Editing a minibinder against an ATP-dependent DNA ligase family protein

The target is an ATP-dependent DNA ligase family profile domain-containing protein.

Target sequence: MSVHPSSDAPRVLPVLSPMLAVIGPPPGPEAEAEYAYETLWNGARVIVHLPGNGSLQLLAGNGMDVTDQYPELQALAALLPGPEAVLDGEIVARDLEGRPSVQRLQQRMSLHHPDAIAHGARDLPVRLMLFDILHLGEPTVHLPYTARRDLLDDLALAGPAVAVPAAWPSMAAEAMEQSAIEGYDGVVAKRLTSPYLPGRRSRDWIKIKHLDSDTDTDK

Starting binder: GVSYEELEREAREITKEIIELLRKNGFIVRKLGVPGMLAVRKNGNSPPVLIIVRPPYDESKTEVEVIVDGRKENREEIVRILEEFERRYRRRKQ

This is the structural model for those sequences.
Amino acid sequence: MSVHPSSDAPRVLPVLSPMLAVIGPPPGPEAEAEYAYETLWNGARVIVHLPGNGSLQLLAGNGMDVTDQYPELQALAALLPGPEAVLDGEIVARDLEGRPSVQRLQQRMSLHHPDAIAHGARDLPVRLMLFDILHLGEPTVHLPYTARRDLLDDLALAGPAVAVPAAWPSMAAEAMEQSAIEGYDGVVAKRLTSPYLPGRRSRDWIKIKHLDSDTDTDK
Amino acid sequence: GVSYEELEREAREITKEIIELLRKNGFIVRKLGVPGMLAVRKNGNSPPVLIIVRPPYDESKTEVEVIVDGRKENREEIVRILEEFERRYRRRKQ
């Protein structure tokens, strides 16, 4: 055996575009058990780069660096400050009642001056919902969804600004109910055996929105 | 040479020995969901160090690789312990 400590020099992490979902239809009844179900987040997609030096970089889906917009998310670097990693997640904002607020997120995204950003981080904090892992010391995109989730869950990434939300293997109804209770638009079905496909749209990920029963006419 | 299957078996054995060794040295060792991947902490609040035990990707190499990734101040003691283990392990294999 041979021991290989990591270099003190910054390592070049892979630049990976977010995997994209198709919009329905849901898996048929025979295929439902082949998927896990996760909340469909109403936020801003980000790829998180942790080069292992105590810093963090946030890249939007279009590759724009948004790191300076969300200083409260630097807390993730403290939770995983050593290993190099690339994570997939969604930045969400919530109102005072804990419901998703696109309006609060848009307010945060519009801040450009450092003082305004710092005040926004205190008064309008966002949370980063992490749902996939693309690199942990080495690439993980080729692992099946189940293995990537096991890795991500085992890192125990949790804090006021960061969460790894639940997944419901084969349990679409429970995921849909929880999504509705929390005020989100639906769920994403993710095929249990699927690799991560950077930048690609695939039926391995399927967005499933709540029925129109949530319209104003249902009040 | 050495087959990939033999290297895989050796990697599993080395992983078990590394877990025991680091726990005896007071580290908290968590097995991650991929064989040979470990998260190692000095205590519950310290930053983790990642250890990956695997066959070499380079087919011309015949030794299991032990990768240690983490913040320098956290990994230095672990590296010293594992380098001492490496020397003992090589003597056993001779």
């Amino acid at each position: 055996m041979s021991v290989h400590p990591s270099s003190d020099a910054p390592r070049v992490l892979p630049v990976l575009s977010p995997m994209l979902a198709v919009i329905g239809p849901p898996p048929g009844p025979e295929a439902e058990a082949e998927y896990a179900y996760e909340t469909l987040w109403n936020g801003a997609r980000v790829i998180v780069h942790l080069p292992g030096n105590g810093s963090l970089q946030l890249l939007a889906g279009n590759g724009m660096d948004v790191t300076d917009q969300y200083p409260e998310l630097q807390a993730l670097a403290a939770l995983l400050p050593g290993p190099e990693a690339v994570l997939d997640g969604e930045i969400v904002a919530r109102d005072l009642e804990g419901r998703p607020s696109v309006q609060r997120l848009q307010q945060r995204m519009s801040l450009h001056h450092p003082d305004a950003i710092a005040h926004g981080a205190r008064d309008l904090p966002v949370r980063l919902m992490l749902f996939d892992i693309l690199h942990l010391g080495e690439p993980t995109v080729h692992l099946p969804y189940t293995a990537r989730r096991d890795l991500l869950d085992d890192l125990a990434l949790a804090g006021p600004a960061v969460a790894v939300p639940a997944a419901w293997p084969s349990m679409a109804a429970e995921a849909m109910e929880q999504s509705a209770i929390e005020g989100y638009d639906g769920v994403v079905a993710k095929r249990l055996t699927s690799p991560y496909l950077p930048g690609r749209r695939s039926r391995d990920w399927i967005k499933i929105k709540h029925l129109d029963s949530d319209t104003d006419t249902d009040k | 040479g050495v087959s990939y299957e033999e290297l895989e078996r050796e990697a599993r054995e080395i992983t078990k020995e590394i877990i025991e060794l680091l726990r005896k040295n007071g580290f908290i060792v968590r097995k991650l969901g991929v064989p040979g991947m470990l998260a190692v902490r000095k205590n519950g609040n310290s930053p983790p160090v990642l250890i990956i035990v695997r066959p070499p990707y380079d087919e011309s190499k015949t030794e299991v690789e032990v990768i240690v990734d983490g913040r320098k101040e956290n990994r230095e003691e672990i590296v010293r312990i594992l380098e001492e283990f490496e020397r003992r392990y090589r003597r056993r294999k001779q």

All structures and binding effects here are computed predictions, not measurements.

1. The first mutant combines two loop edits, V64Q and R71Y. Binder V64 pairs its backbone with target S2, while binder R71 only grazes target G52, G54, P81 and G82. Together the edits are predicted to boost binding greatly, and this becomes the baseline. The glutamine keeps the pairing and adds contact with target M1, and the tyrosine lies against target N53, G54 and P81. Either could contribute by covering more surface.

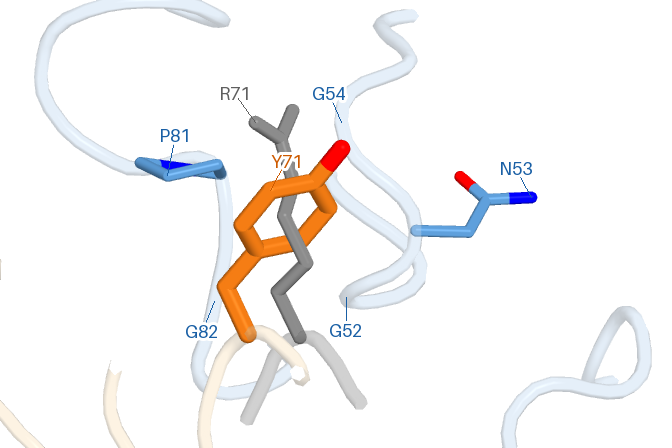
R71Y beside target G52, N53, G54 and P81, with the old side chain gray, the new one orange and target residues blue. Each close-up shows one of several predicted models, with close polar atoms joined by dashes; the text counts only contacts that most of the models share.

2. V34A shortens a loop residue touching target L143 and L151, and Y71R takes the ring away from target N53, G54 and P81. The mutant is a far poorer predicted binder, so the baseline stands. No reliable pose emerges. Lost hydrophobic contact is a plausible cause, but the two edits cannot be separated.

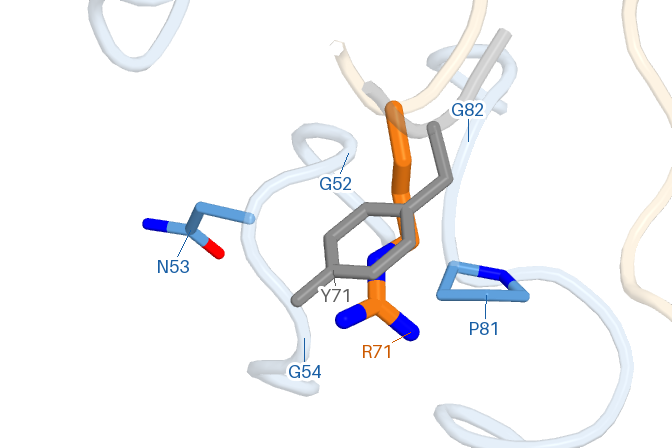
Y71R with target G52, N53, G54 and P81.

3. K72W replaces a helix 2 lysine that forms a salt bridge with target D8. This is expected to hurt badly and is dropped. The binder can no longer be placed with confidence, perhaps because tryptophan both removes the charge pair and needs more room.

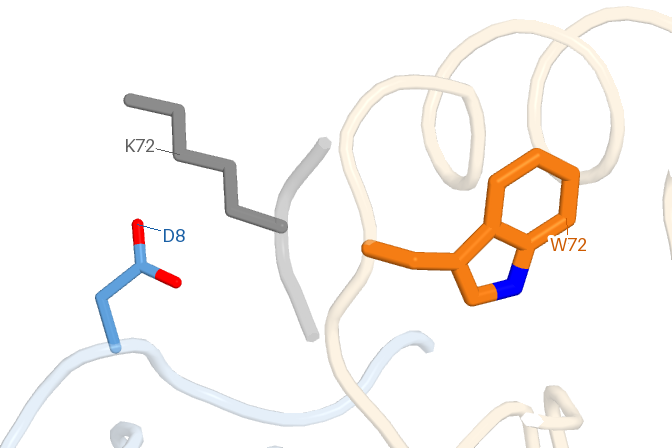
K72W near target D8, with the mutant laid onto the earlier design's pose.

4. A39M alters a strand 2 residue with no consistent target contact, and Y71R again removes the ring from target N53, G54 and P81. The pair is expected to help and becomes the baseline. The methionine reaches target P83, and the arginine hydrogen-bonds to the backbone of target G52 and P81. Since arginine is acceptable here, V34A looks the likelier culprit in mutant 2, though it is not tested alone.

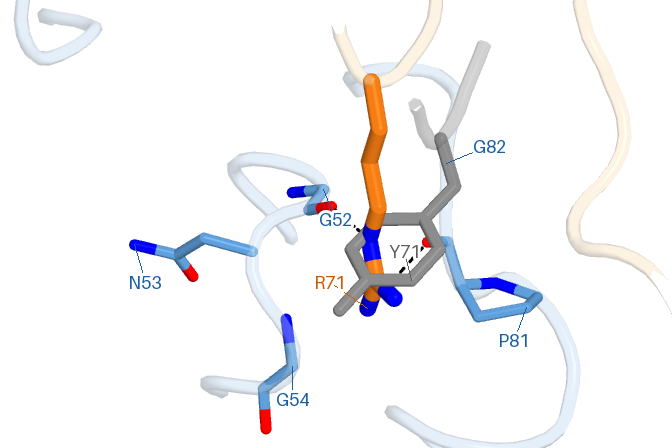
Y71R among target G52, N53, G54, P81 and G82.

5. Next come L32E and D69N. The loop leucine rests against target L151 and D154. The strand 4 aspartate touches target S6 and G137, forms a salt bridge with target R11 and hydrogen-bonds to the backbone of target E84, despite their like charges. Predicted binding diminishes, and neither edit is kept. The glutamate puts negative charge beside target D154, while the asparagine hydrogen-bonds to target S6 and E84 but loses the salt bridge. Either electrostatic change could be responsible.

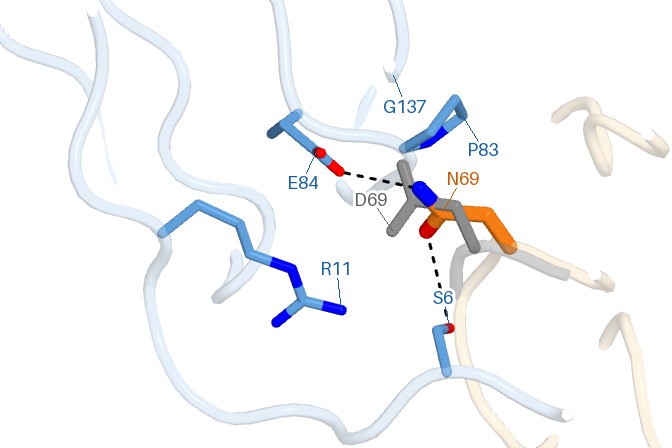
D69N with target S6, R11, P83 and E84.

6. D69T and K72N neutralize the binder's partners for target R11 and D8, respectively. The result is a much poorer predicted binder and is set aside. The threonine only brushes target P83, E84 and G137, and the asparagine finds no lasting partner. Losing both salt bridges is the likely explanation.

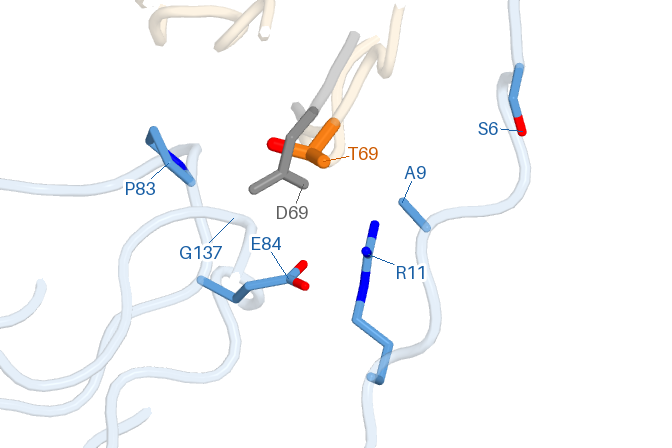
D69T with target S6, R11, P83, E84 and G137.

7. G70I adds a branched side chain to a loop glycine whose backbone hydrogen-bonds to target S6. It is predicted to diminish binding sharply, so glycine stays. The isoleucine touches target V3 and pairs with the backbone of target H4 and S6, the partners of binder V68 in the baseline. That suggests a slipped strand register, possibly because the turn needs glycine's flexibility.

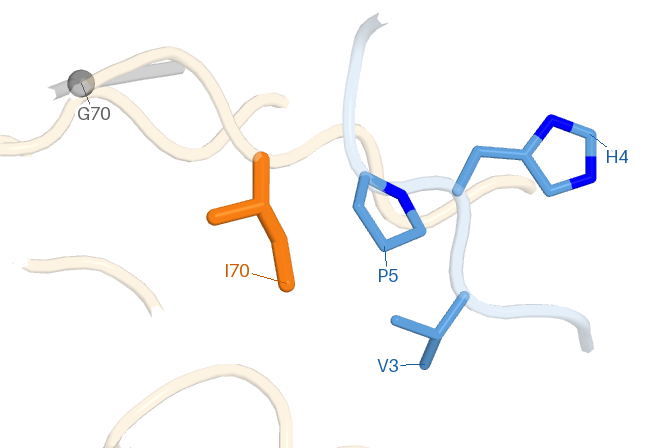
G70I with target V3, H4 and P5, the old binder laid onto the new pose.

8. E65R reverses a strand 4 charge lying against target H4, and E83D shortens a helix 2 residue touching target V3. Predicted binding is essentially unchanged, and so the baseline stays. The arginine still lies against the histidine, while the aspartate hardly reaches the valine. Neither original side chain seems critical, unless the effects cancel.

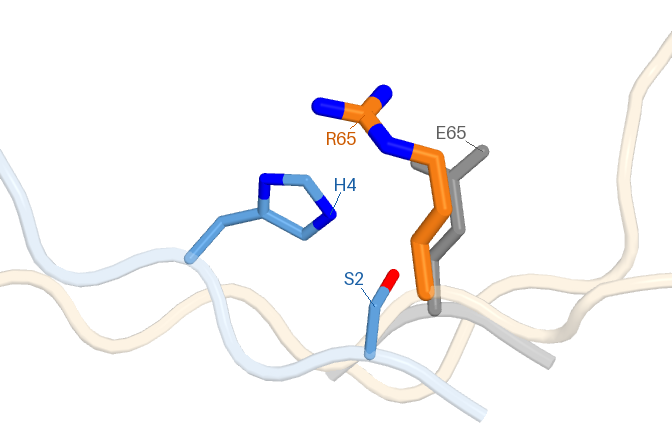
E65R beside target S2 and H4.

9. D69S replaces the aspartate paired with target R11, and Y89W enlarges a helix 2 ring touching target M1. This mutant is expected to hurt binding and is not kept. The tryptophan preserves its contact, but the serine only skims target S6, P83, E84 and G137. Suspicion again falls on the missing aspartate.

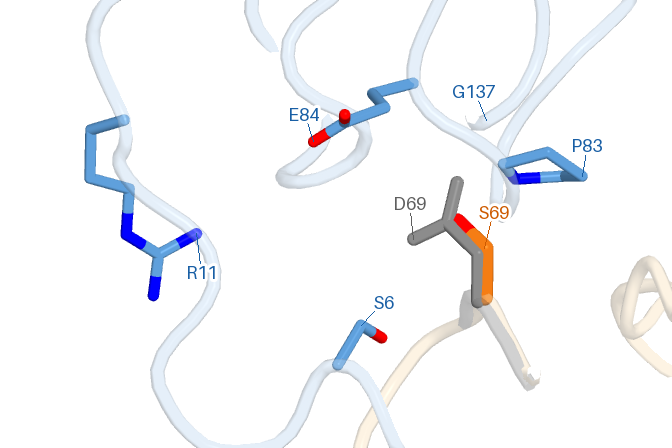
D69S with target S6, R11, E84 and G137.

10. R54M changes the strand 3 arginine that forms a salt bridge with target E138. It gives a poorer predicted binder, so arginine remains. Methionine touches the glutamate but cannot complement its charge, and binder Y57 loses its hydrogen bond to the same residue. This spot appears to prefer polar partners.

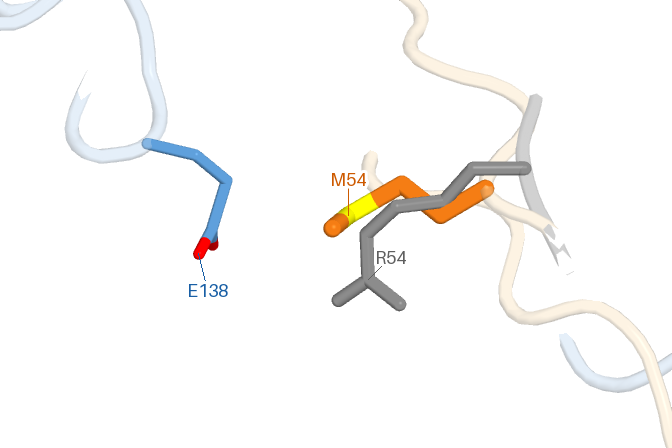
R54M beside target E138.

11. M37Q alters a strand 2 methionine nestled against target L136 and L151. Alongside it, R90K changes a helix 2 arginine that hydrogen-bonds to target S2 and the backbone of target M1. The edits are predicted to diminish binding greatly and are discarded. Both new side chains make only marginal contact. Glutamine is probably too polar for the leucines, and lysine has less hydrogen-bonding reach, so either may be at fault.

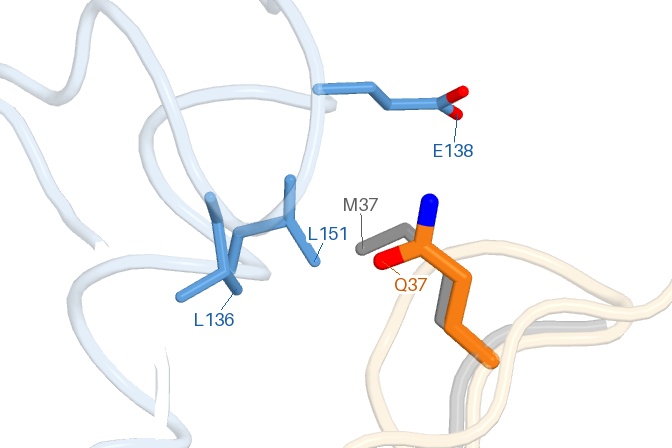
M37Q with target L136, E138 and L151.

12. L32F enlarges the loop leucine that meets target L151 and D154. It is expected to hurt severely, and leucine stays. The ring keeps those neighbors and adds target L136 and L155, so the contacts do not explain the loss. Strain from fitting a bulkier residue is one possibility.

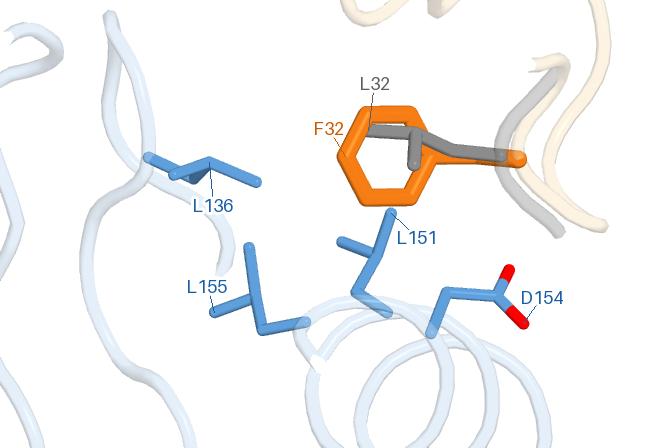
L32F among target L136, L151, D154 and L155.

13. M37F puts a ring in place of the strand 2 methionine touching target L136 and L151. This is a better predicted binder and becomes the baseline. Of the two leucines, phenylalanine retains only target L151, so added contacts are not the reason. A more rigid nonpolar side chain may suit this patch, consistent with the poor showing of the glutamine mutant.

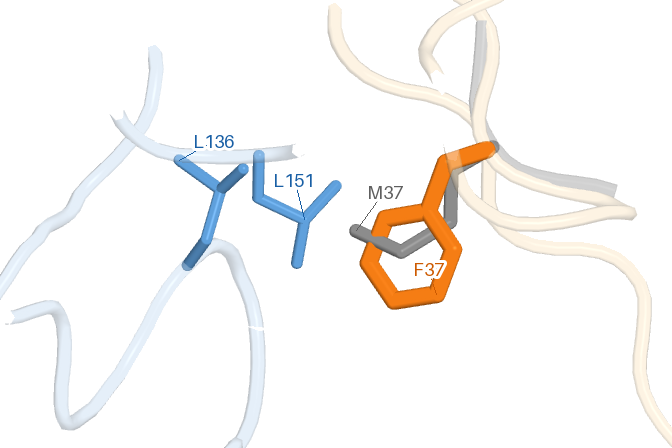
M37F beside target L136 and L151.

14. D69L replaces the aspartate linked to target R11 and E84, and R71K changes the arginine that touches target P81 and hydrogen-bonds to the backbone of target G52. Predicted binding diminishes steeply, and both are rejected. The leucine still touches target S6 and G137, and the lysine target P81, but the salt bridge and hydrogen bonds disappear. Filling the space apparently cannot replace them.

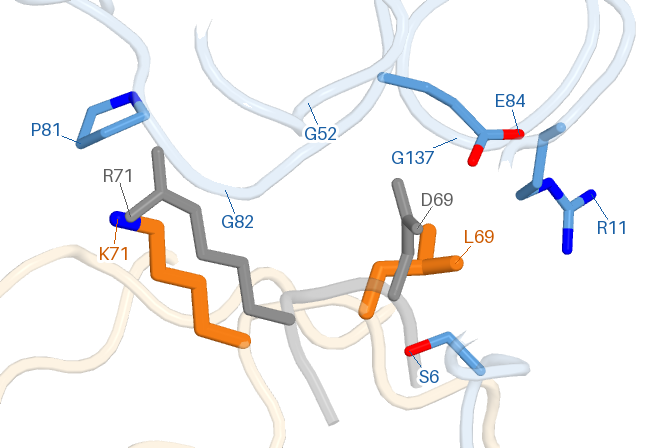
D69L and R71K with target S6, R11, G52, P81 and E84.

15. L50F enlarges a strand 3 residue against target P83 and L136, while V66A trims a strand 4 residue against target M1 and V3. The mutant is a far poorer predicted binder and goes no further. The ring adds target L155. The alanine keeps its backbone pairing with target S2 and H4 but loses target V3. Crowding at the first site or a cavity at the second could account for this.

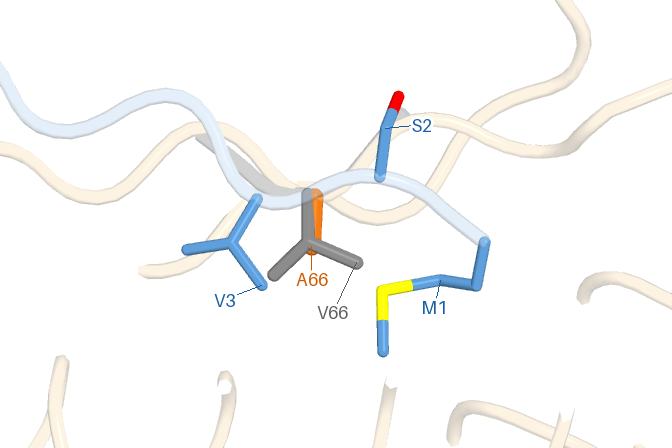
V66A with target M1, S2 and V3.

16. E86S shortens a helix 2 glutamate that lies along target M1, S2 and V3 and hydrogen-bonds to that valine's backbone. It is expected neither to help nor to hurt, and the baseline holds. The serine hydrogen-bonds to the backbone of target M1 instead, and binder E63 gains hydrogen bonds to target M1 and S2, which may compensate.

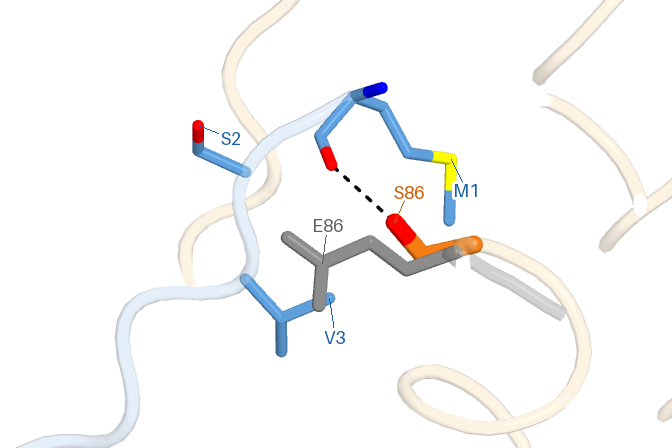
E86S with target M1, S2 and V3.

The best design overall is mutant 13, which carries M37F, A39M and V64Q, with the original R71 restored. It is a far better predicted binder than the start, and its interface is modelled with confidence.

Final binder: GVSYEELEREAREITKEIIELLRKNGFIVRKLGVPGFLMVRKNGNSPPVLIIVRPPYDESKTEQEVIVDGRKENREEIVRILEEFERRYRRRKQ

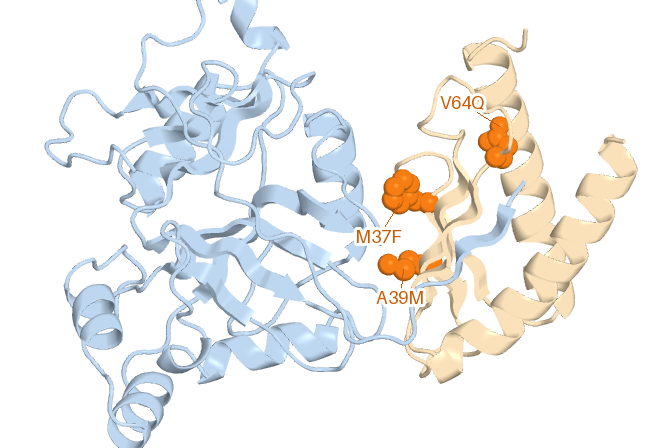
The final complex, with the target pale blue, the binder pale orange and side chains that differ from the start as orange spheres.

The predictions favor a binder that pairs its backbone at positions 64, 66 and 68 with target S2, H4 and S6, while helix 2 covers target M1, V3 and P5. Around this they favor complementary charges: binder R54 for target E138, binder D69 for target R11, and binder K72 for target D8. Facing target P83, L136 and L151, they favor nonpolar binder side chains of particular sizes: leucine at 32, phenylalanine at 37 and, on the evidence of paired edits only, V34, M39 and L50. Paired edits also support binder Q64 and V66, whereas positions 65, 83 and 86 tolerate the changes tried. The predictions argue against neutralizing the salt bridges, putting polar residues against the leucine patch, and adding bulk at binder positions 32 or 70, even when it brings new contacts.